This site asks a binder to solve two problems at once. Its middle is greasy, but its rim is crowded with basic side chains, with a few acidic ones among them. A binder has to bury oily surface without leaving its own positive charges facing the target's.

The target is a ubiquitin-like domain-containing protein from the mimosoid clade, and the binder is an antibody Fv. Every structure and every outcome here is computed; nothing has been measured at the bench. H: and L: mark residues of the binder's heavy and light chains, numbered sequentially along each chain, and names without a prefix belong to the target. Each candidate is compared with the current lead, which at first is the starting design.

Target sequence: MGEDEELALHSRSQSSETYRKQLALSPMDRVPEYPSIIVKVASQDGRKLSFRIKRDTELIKLLLVFCERKEVSYRYMRFLYHGRRIRGKQTPRHLNMKDGDEIDAMTEQGGGAPSSGCCS

Starting design: VH: EVQLVESGGGVVQPGRSLRLSCAASGFTFSDSYLHWVRQAPGKGPEWVAVISGRGGRTHSADSVKGRFTISRDNSFNTLYLQMNSLGPEDTAVYYCARLPFFFRLVDEEDNKPFWGQGTLVTVSS VL: QSVLTQPPSVSGAPGQRVTISCTGSSSNFGAGSSVHWYQQLPGRAPKLLIFDDDERPSGVPDRFSGSKSGTSASLAITGLQTEDEAYYYCQSEANGLLGYVFGGGTKVTVL

In silico complex, binder last:
Amino acid sequence: MGEDEELALHSRSQSSETYRKQLALSPMDRVPEYPSIIVKVASQDGRKLSFRIKRDTELIKLLLVFCERKEVSYRYMRFLYHGRRIRGKQTPRHLNMKDGDEIDAMTEQGGGAPSSGCCS
Amino acid sequence: EVQLVESGGGVVQPGRSLRLSCAASGFTFSDSYLHWVRQAPGKGPEWVAVISGRGGRTHSADSVKGRFTISRDNSFNTLYLQMNSLGPEDTAVYYCARLPFFFRLVDEEDNKPFWGQGTLVTVSS
Amino acid sequence: QSVLTQPPSVSGAPGQRVTISCTGSSSNFGAGSSVHWYQQLPGRAPKLLIFDDDERPSGVPDRFSGSKSGTSASLAITGLQTEDEAYYYCQSEANGLLGYVFGGGTKVTVL
Repeated sequence: MGEDEELALHSRSQSSETYRKQLALSPMDRVPEYPSIIVKVASQDGRKLSFRIKRDTELIKLLLVFCERKEVSYRYMRFLYHGRRIRGKQTPRHLNMKDGDEIDAMTEQGGGAPSSGCCS
Repeated sequence: EVQLVESGGGVVQPGRSLRLSCAASGFTFSDSYLHWVRQAPGKGPEWVAVISGRGGRTHSADSVKGRFTISRDNSFNTLYLQMNSLGPEDTAVYYCARLPFFFRLVDEEDNKPFWGQGTLVTVSS
Repeated sequence: QSVLTQPPSVSGAPGQRVTISCTGSSSNFGAGSSVHWYQQLPGRAPKLLIFDDDERPSGVPDRFSGSKSGTSASLAITGLQTEDEAYYYCQSEANGLLGYVFGGGTKVTVL
């Protein structure tokens, strides 16, 4: 345990929960964000797949694996986080996702999508 | 418990083809991304190719692109590497492997990395 | 050529600590990538030693530890033992691709 952590904690008291709360509130001694979070991808039928992924990993990589596991084409799906479509090279950090957050997987509504643009 | 067993290595002349097989057991084969990695004598490992669990996505190293084809047969839990136009630079021990991935599915044993014993391919005249 | 850079060798006396660096570029070893470490004894396949930067598989002694910061990573061996004499390789996934990249390897010699 470093002296900096001890110094940041010297104003705190008894329980480990109180201790952690005070540590998290200190501007200089904030507990670092964990580099990975759990992200859930929820299908329209309510089933979910849970992934542990780094905050800086592009979500498209995860979504392509989800599509393969569900045997669906990525081009016929839309993926929403808080009602907004996930686009491009967005990462959990870009979207400020928290541990346990969910992505909604929905079929594209109609309107001229090409047949079979598969995830190969 | 997990097993990956490579076969099909041998000595071949330059320009010839060879097909490697990897028999898998002890895990859910169809859920696993699987790799071929090779190691030339006295050198570090070189990644060769990957295939997704259902076989729909493949990627190969630039050094083998167009010559090597990774494939799988999920009915027989077998991974393949078709190697065409072999040259001396392809001489190596070829491993079939399950490598760490950029994410982990929560509570799945099949995410743990594992390497086979390897099969030797020698390309010489 | 996408190879992670490792020193070709390090050495230490029994009981000492050695570290092995692994560095890449932002294009092949960035913040969204993880580092994994393998030990390879002569005539054997590489064996996973550390994964996801700092996690130890079951059965790996706690004297092996790893870290990653930016485009640089490190494997540390404390309490060096004669059986630790081996080649050690780092490995990562290429950023933005499904491709993979290995380091050139480091020979650890126990004096």

The first candidate carries H:Asp31→Leu, H:Phe103→Arg, H:Val106→Leu and L:Gly96→Ala. In CDR-H1, H:Asp31 lies against Arg69. In CDR-H3, H:Phe103 covers Phe51, Ile53 and Val65, while H:Val106 sits on Ile38, Ser50 and Phe51 and pairs backbone to backbone with Ser50. L:Gly96, in CDR-L3, only grazes Lys61. The predicted effect of this set on binding is strongly negative, and the current lead stays. The model settles on no reliable placement, so there are no new contacts to read. A charged arginine in place of H:Phe103, among oily residues, is one plausible cause.

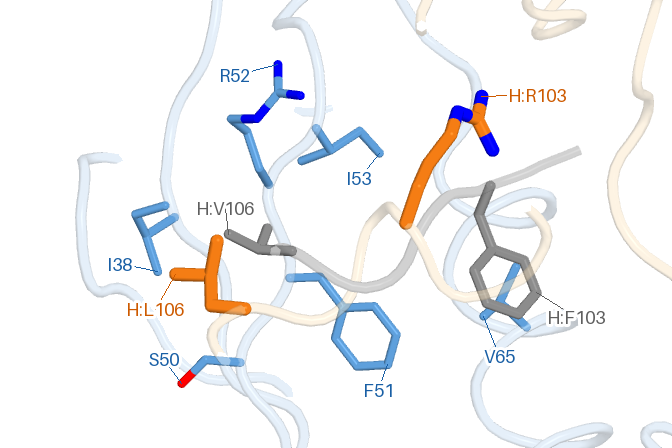
Close-up of H:Val106→Leu and H:Phe103→Arg, with old side chains gray, new ones orange and target residues including Ile38, Phe51, Ile53 and Val65 blue. Dashes in these pictures mark polar contacts in a single prediction; only those that persist from model to model count as bonds in the text.

The next candidate changes CDR-H2 with H:Ser52→Leu and H:Arg57→Ala. H:Ser52 hydrogen-bonds to Glu68, and the side chain of H:Arg57 to the backbone of Cys119. For this variant, the interface is predicted to bind no differently, and the lead is kept. H:Leu52 now rests on Glu68 and H:Ala57 has no steady partner. H:Arg54 gains contact with Glu71, while H:Arg104 loses its packing on Arg52. The lost hydrogen bonds may be offset by the new contacts.

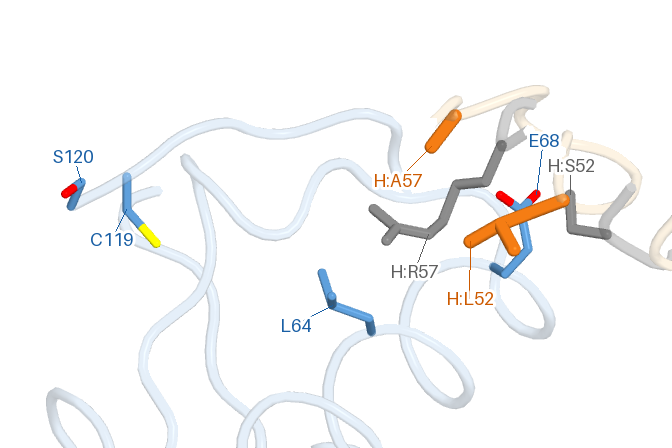
Close-up of H:Arg57→Ala and H:Ser52→Leu, with target residues Leu64, Glu68, Cys119 and Ser120.

Another candidate combines H:Gly53→Val, H:Arg54→Tyr, H:Phe103→Tyr and H:Val106→Tyr. H:Gly53 just brushes Glu68, which H:Arg54 both packs against and hydrogen-bonds through its backbone. H:Phe103 and H:Val106 hold the greasy contacts described above. Together the substitutions are likely a setback, by prediction, and they are not carried forward. Again no trustworthy placement emerges. Tyrosine's polar hydroxyl may suit the oily surroundings of H:103 poorly, but the four changes cannot be separated.

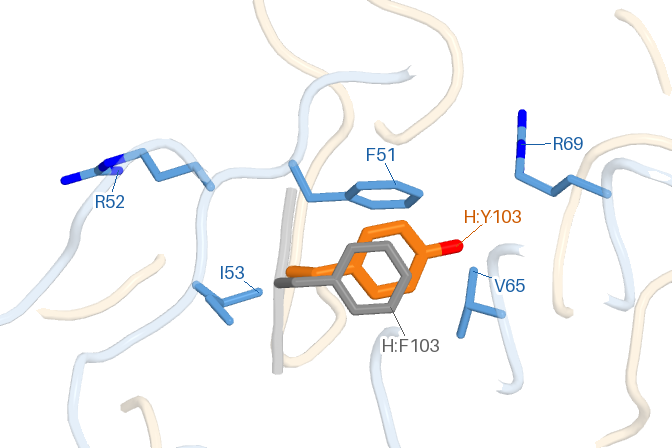
Close-up of H:Phe103→Tyr, with target residues Phe51, Arg52, Ile53, Val65 and Arg69.

H:Asp31→Phe and H:Arg104→Lys come next. H:Asp31 lies on Arg69. H:Arg104 pairs backbone to backbone with Arg52 and packs on it, although the two like charges sit close together. The expected effect on binding is neutral, so the lead is unchanged. H:Phe31 still covers Arg69 and H:Lys104 keeps the backbone pairing. H:Arg54 reaches Glu71, while H:Phe101 lets go of Val65. Lysine keeps arginine's positive charge, which probably helps explain the small difference.

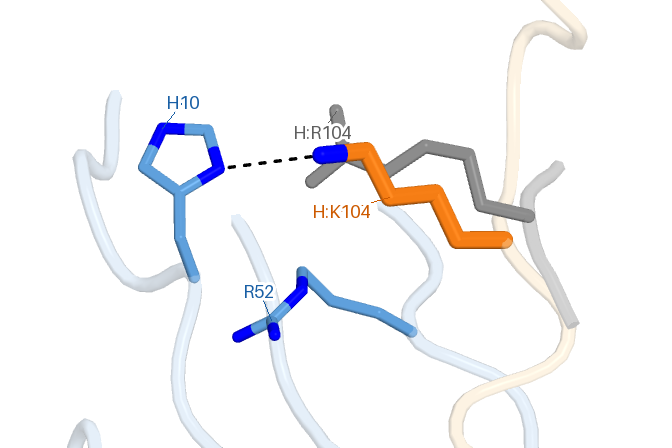
Close-up of H:Arg104→Lys, with target residues His10 and Arg52.

The following candidate has H:Tyr33→Arg, H:Arg54→Trp, H:Phe102→Gln and L:Gly32→Lys. H:Tyr33 packs on Val65 and hydrogen-bonds to Glu68, H:Arg54 engages Glu68, H:Phe102 covers Lys61, and the backbone of L:Gly32 hydrogen-bonds to Thr57. For this variant, the interface is modelled to bind worse, and the lead remains. No dependable placement is available. Adding H:Arg33 and L:Lys32 opposite a largely basic surface may contribute.

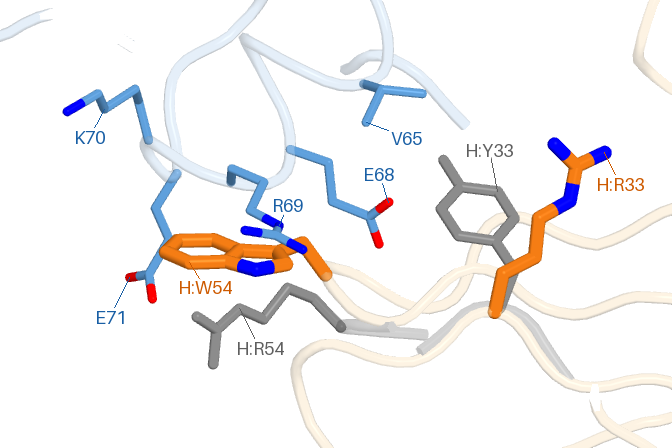
Close-up of H:Arg54→Trp and H:Tyr33→Arg, laid onto the earlier design's pose, with target residues Val65, Glu68, Arg69, Lys70 and Glu71.

H:Tyr33→Trp, H:Arg54→Ile, H:Glu108→Pro and L:Asn95→Asp are then tried together. H:Tyr33 and H:Arg54 have the roles just described, H:Glu108 forms a salt bridge with Arg69, and L:Asn95 has no steady contact. The set is likely a wash, by prediction, and is not adopted. H:Trp33 packs on Glu68 and H:Ile54 on Glu68 and Glu71, while H:Pro108 and L:Asp95 touch nothing steadily. The new packing may compensate for the lost salt bridge.

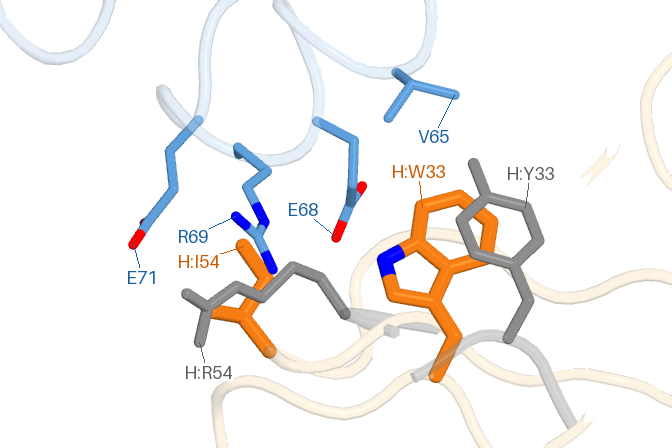
Close-up of H:Arg54→Ile and H:Tyr33→Trp, with target residues Val65, Glu68, Arg69 and Glu71.

The next candidate pairs H:Arg57→Ile with H:Val106→Leu. H:Arg57 hydrogen-bonds to the backbone of Cys119, and H:Val106 packs on Ile38, Ser50 and Phe51 beside its backbone pairing with Ser50. The predicted effect on binding is positive, and this variant becomes the current lead. H:Leu106 keeps those contacts and adds Arg52, while H:Ile57 only skims Leu64. H:Arg54 gains Glu71 and H:Leu105 gains Leu49, but H:Tyr33 loses its hydrogen bond to Glu68. Leucine's larger oily side chain probably helps, though the pair is not separated.

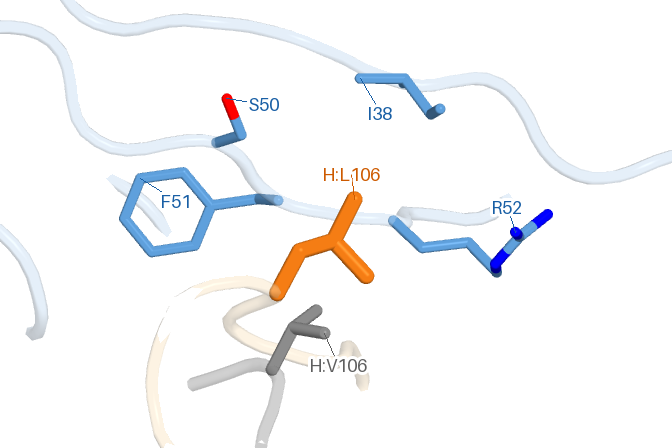
Close-up of H:Val106→Leu, with target residues Ile38, Ser50, Phe51 and Arg52.

On that lead, H:Ser52→Gly is tested alone. H:Ser52 hydrogen-bonds to Glu68 and packs on it. For this variant, the interface is predicted to bind better, and the substitution is kept. H:Gly52 hardly meets Glu68, but the pose shifts: H:Tyr33 and the backbones of H:Gly55 and H:Gly56 now hydrogen-bond to Glu68, while H:Arg54 stops packing there. Glycine's small size may let the neighboring loop settle closer.

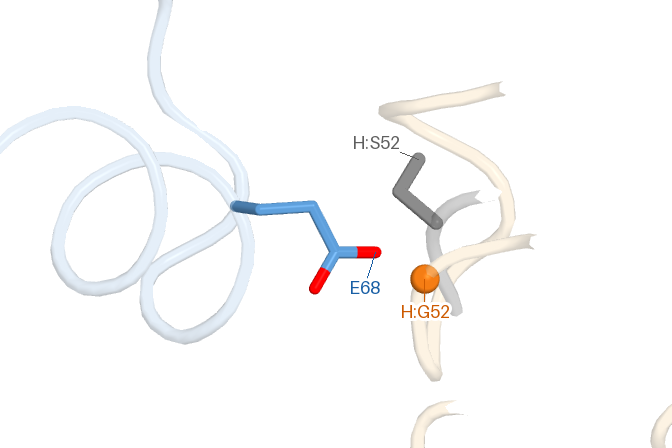
Close-up of H:Ser52→Gly, with target residue Glu68.

H:Arg104→Thr is also tested alone. H:Arg104 pairs with the backbone of Arg52 and packs on that residue, like charge near like charge. The substitution is likely a wash, the model suggests, and the lead stands. H:Thr104 preserves the backbone pairing, but the pose shifts and H:Leu106 loses Phe51. Relief from the charge clash may be cancelled by lost packing.

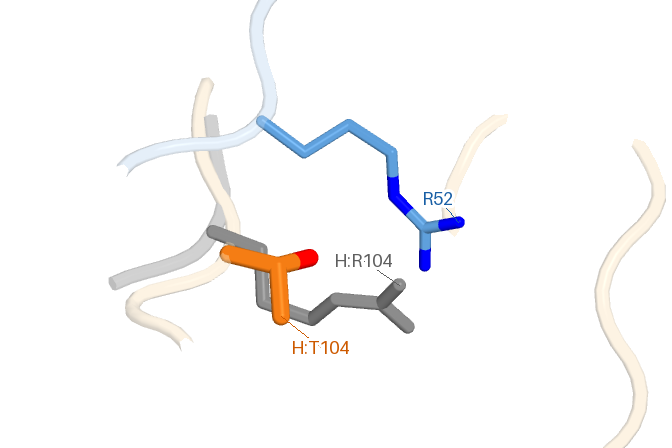
Close-up of H:Arg104→Thr, with target residue Arg52.

Next come H:Phe102→Trp and H:Leu105→Ile. H:Phe102 packs on Lys61, and H:Leu105 on Leu49 and Phe51. The computed effect on binding is positive, and both substitutions enter the lead. Yet H:Trp102 has no steady contact and H:Ile105 keeps only Phe51. In the shifted pose H:Arg54 packs on Glu68 again, and H:Arg104 moves away from the like charge of Arg52, but H:Leu106 loses Phe51 and L:Leu97 loses Lys61. The contacts do not clearly explain the gain.

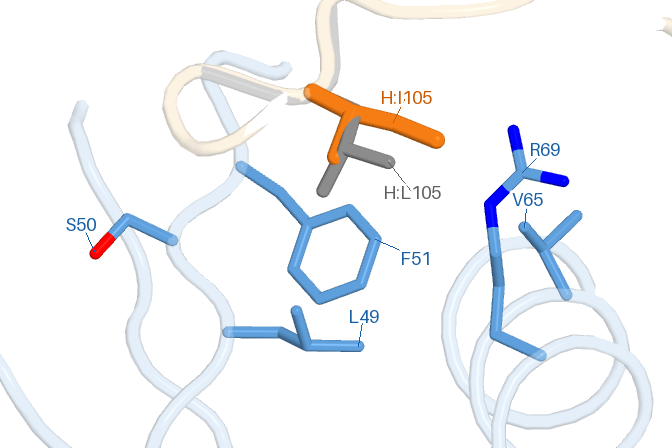
Close-up of H:Leu105→Ile, with target residues Leu49, Ser50, Phe51, Val65 and Arg69.

The candidate after that makes H:Trp102→Phe, H:Phe103→Leu, H:Glu108→Asp and L:Pro57→Ala. H:Trp102 and L:Pro57 lack steady contacts. H:Phe103 packs on Phe51, Ile53, Lys61, Leu62 and Val65, and H:Glu108 packs on and salt-bridges Arg69. For this variant, the interface is expected to bind better, and it becomes the lead. H:Phe102 now covers Thr57, Lys61 and Val65. H:Leu103 keeps all its contacts but Lys61, H:Asp108 keeps the salt bridge, and L:Ala57 stays idle. The pose shifts, restoring L:Leu97 to Lys61 but costing H:Tyr33 its packing on Glu68 and L:Gly32 its bond to Thr57. The recovered aromatic contact at H:102 is a likely contributor, not an isolated cause.

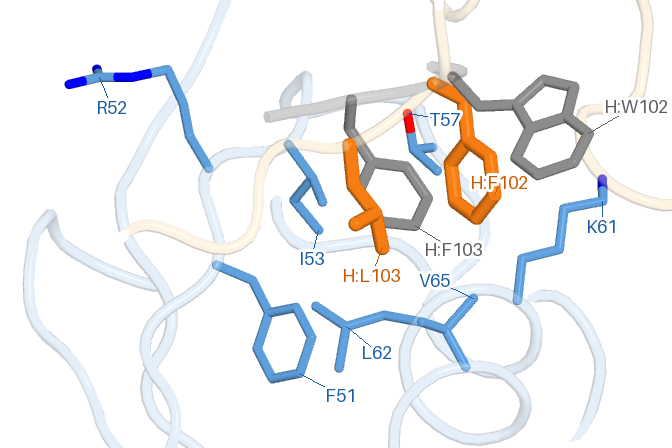
Close-up of H:Phe103→Leu and H:Trp102→Phe, with the old binder laid onto the new pose and target residues including Phe51, Ile53, Lys61 and Val65.

H:Leu106→Phe and H:Asp107→Glu follow. H:Leu106 packs on Ile38 and Ser50 and pairs with the Ser50 backbone, while H:Asp107 grazes Lys48 and Leu49. Together they are likely a wash, by prediction, and the lead is retained. H:Phe106 adds Arg52, and H:Glu107 packs on Leu49 and Ser50 and hydrogen-bonds to Ser50. The pose shifts, L:Gly32 regains Thr57 and L:Leu97 loses Lys61. That loss may offset the larger side chains' gains.

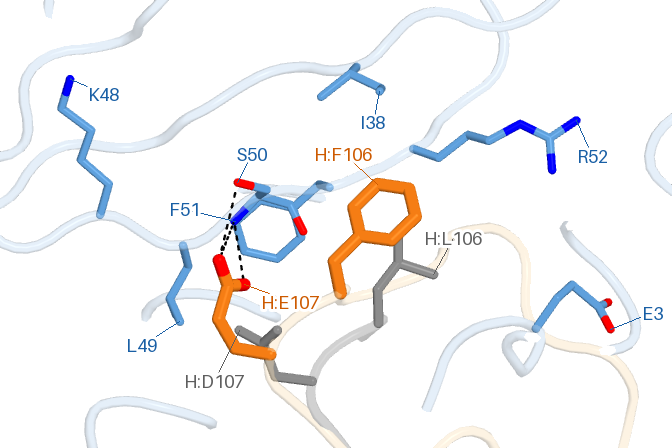
Close-up of H:Leu106→Phe and H:Asp107→Glu, with target residues including Ile38, Lys48, Leu49, Ser50 and Arg52.

Another candidate joins H:Tyr33→His, H:Phe102→Leu, H:Ile105→Val and H:Asp107→Tyr. H:Tyr33 packs on Val65, H:Phe102 on Thr57, Lys61 and Val65, and H:Ile105 on Phe51; H:Asp107 grazes Lys48 and Leu49. The predicted effect on binding is strongly negative, so none is carried forward. H:His33 and H:Leu102 make only glancing contact with Glu68 and Lys61. H:Val105 keeps Phe51, and H:Tyr107 turns to Asp4. As the pose shifts, H:Ile57 loses Leu64, H:Leu103 loses Phe51 and L:Ser34 loses its hydrogen bond to Lys54. Losing the large aromatic side chain at H:102 is a plausible part of the cause.

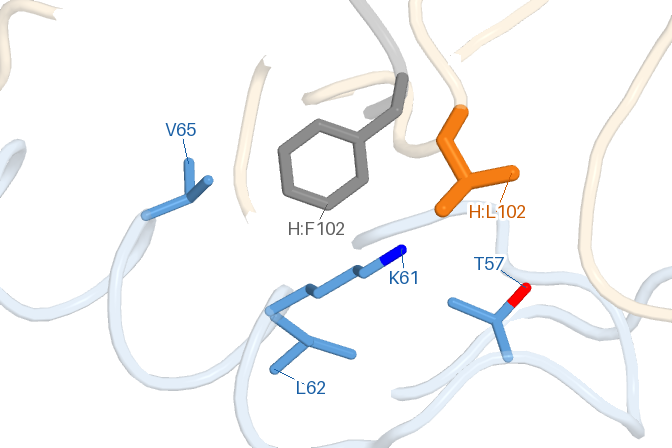
Close-up of H:Phe102→Leu, with target residues Thr57, Lys61, Leu62 and Val65.

H:Gly52→Ser is next combined with L:Leu98→Phe. H:Gly52 barely meets Glu68, and L:Leu98 has no steady contact. For this variant, the interface is predicted to bind no differently, and the lead holds. H:Ser52 packs on and hydrogen-bonds to Glu68, L:Phe98 covers Leu64 and Val65, and L:Gly32 regains Thr57. In exchange, the backbones of H:Gly53 and H:Gly56 lose Glu68, and L:Leu97 loses Leu64. Gains and losses appear to balance.

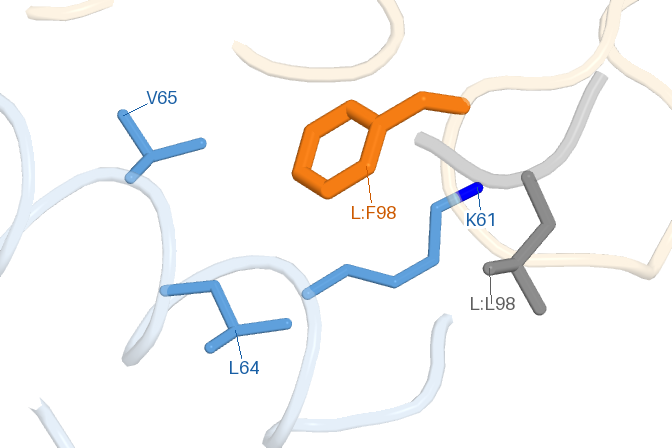
Close-up of L:Leu98→Phe, with target residues Lys61, Leu64 and Val65.

L:Ser33→Asn and L:Gly96→Arg are the light-chain pair tested next. The backbone of L:Ser33 hydrogen-bonds to Lys54, and L:Gly96 has no steady partner. The pair is likely a wash, by prediction, and is left out. L:Asn33 only brushes Lys54 and Lys61, L:Arg96 still finds no steady contact, and the pose shifts. The contacts do not show what makes up for the lost hydrogen bond.

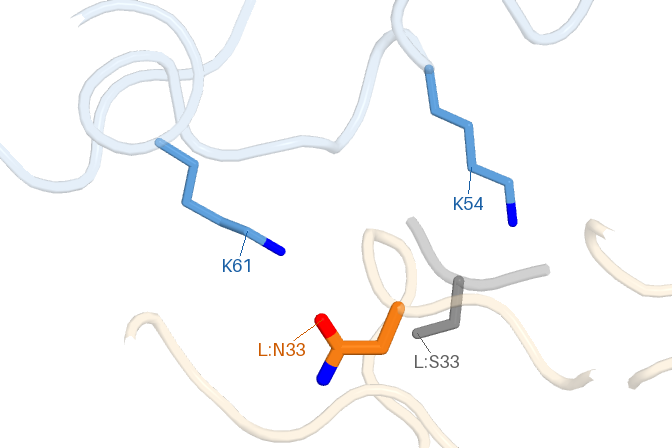
Close-up of L:Ser33→Asn, with target residues Lys54 and Lys61.

That leaves the lead formed with H:Phe102, H:Leu103, H:Asp108 and L:Ala57 as the overall best. It also carries H:Gly52, H:Ile57, H:Ile105 and H:Leu106, and it is predicted to bind far better than the starting design, with a confidently modelled interface.

Final design: VH: EVQLVESGGGVVQPGRSLRLSCAASGFTFSDSYLHWVRQAPGKGPEWVAVIGGRGGITHSADSVKGRFTISRDNSFNTLYLQMNSLGPEDTAVYYCARLPFFLRILDDEDNKPFWGQGTLVTVSS VL: QSVLTQPPSVSGAPGQRVTISCTGSSSNFGAGSSVHWYQQLPGRAPKLLIFDDDERASGVPDRFSGSKSGTSASLAITGLQTEDEAYYYCQSEANGLLGYVFGGGTKVTVL

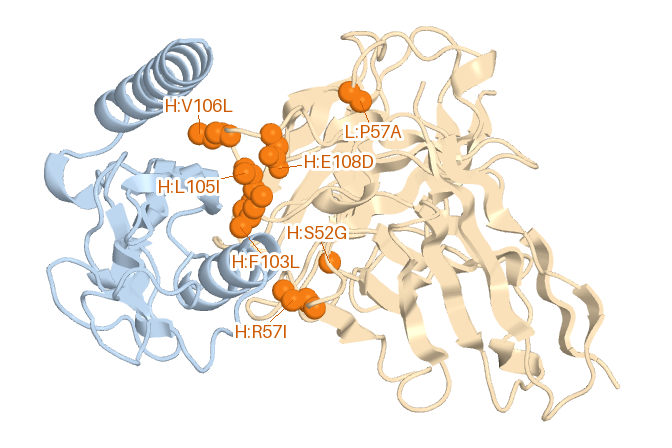
The whole final complex, with the target pale blue, the binder pale orange and side chains that differ from the start shown as orange spheres.

The predictions favor a binder whose CDR-H3 fills the greasy center. H:103 wants an oily side chain, leucine or phenylalanine; arginine and tyrosine appear there only in losing sets. H:106 suits leucine, with phenylalanine about equal, beside Ile38 and Ser50. H:102 seems to favor phenylalanine over glutamine or leucine, though every test there came in a combination. At H:33, tyrosine covers Val65 and tryptophan is tolerated, while arginine and histidine occur only in poorer sets.

Around Glu68, a small, flexible CDR-H2 serves well. Glycine at H:52 is the one gain seen in isolation, although serine in a later pair is predicted to do as well. H:Arg54 can meet Glu68 and Glu71, but isoleucine was tolerated in one set, so its charge may not be essential. Acidic H:Asp31 and H:Asp108 answer Arg69, and L:Asp53 answers Lys54; of these, L:Asp53 was never varied, and replacements at the other two were tolerated in some sets. At H:104 the backbone pairing with Arg52 persists with arginine, lysine or threonine, so the side chain seems to matter less. What to avoid, on this evidence, is charge or added polarity in the oily center, and, more tentatively, extra positive charge against the basic rim.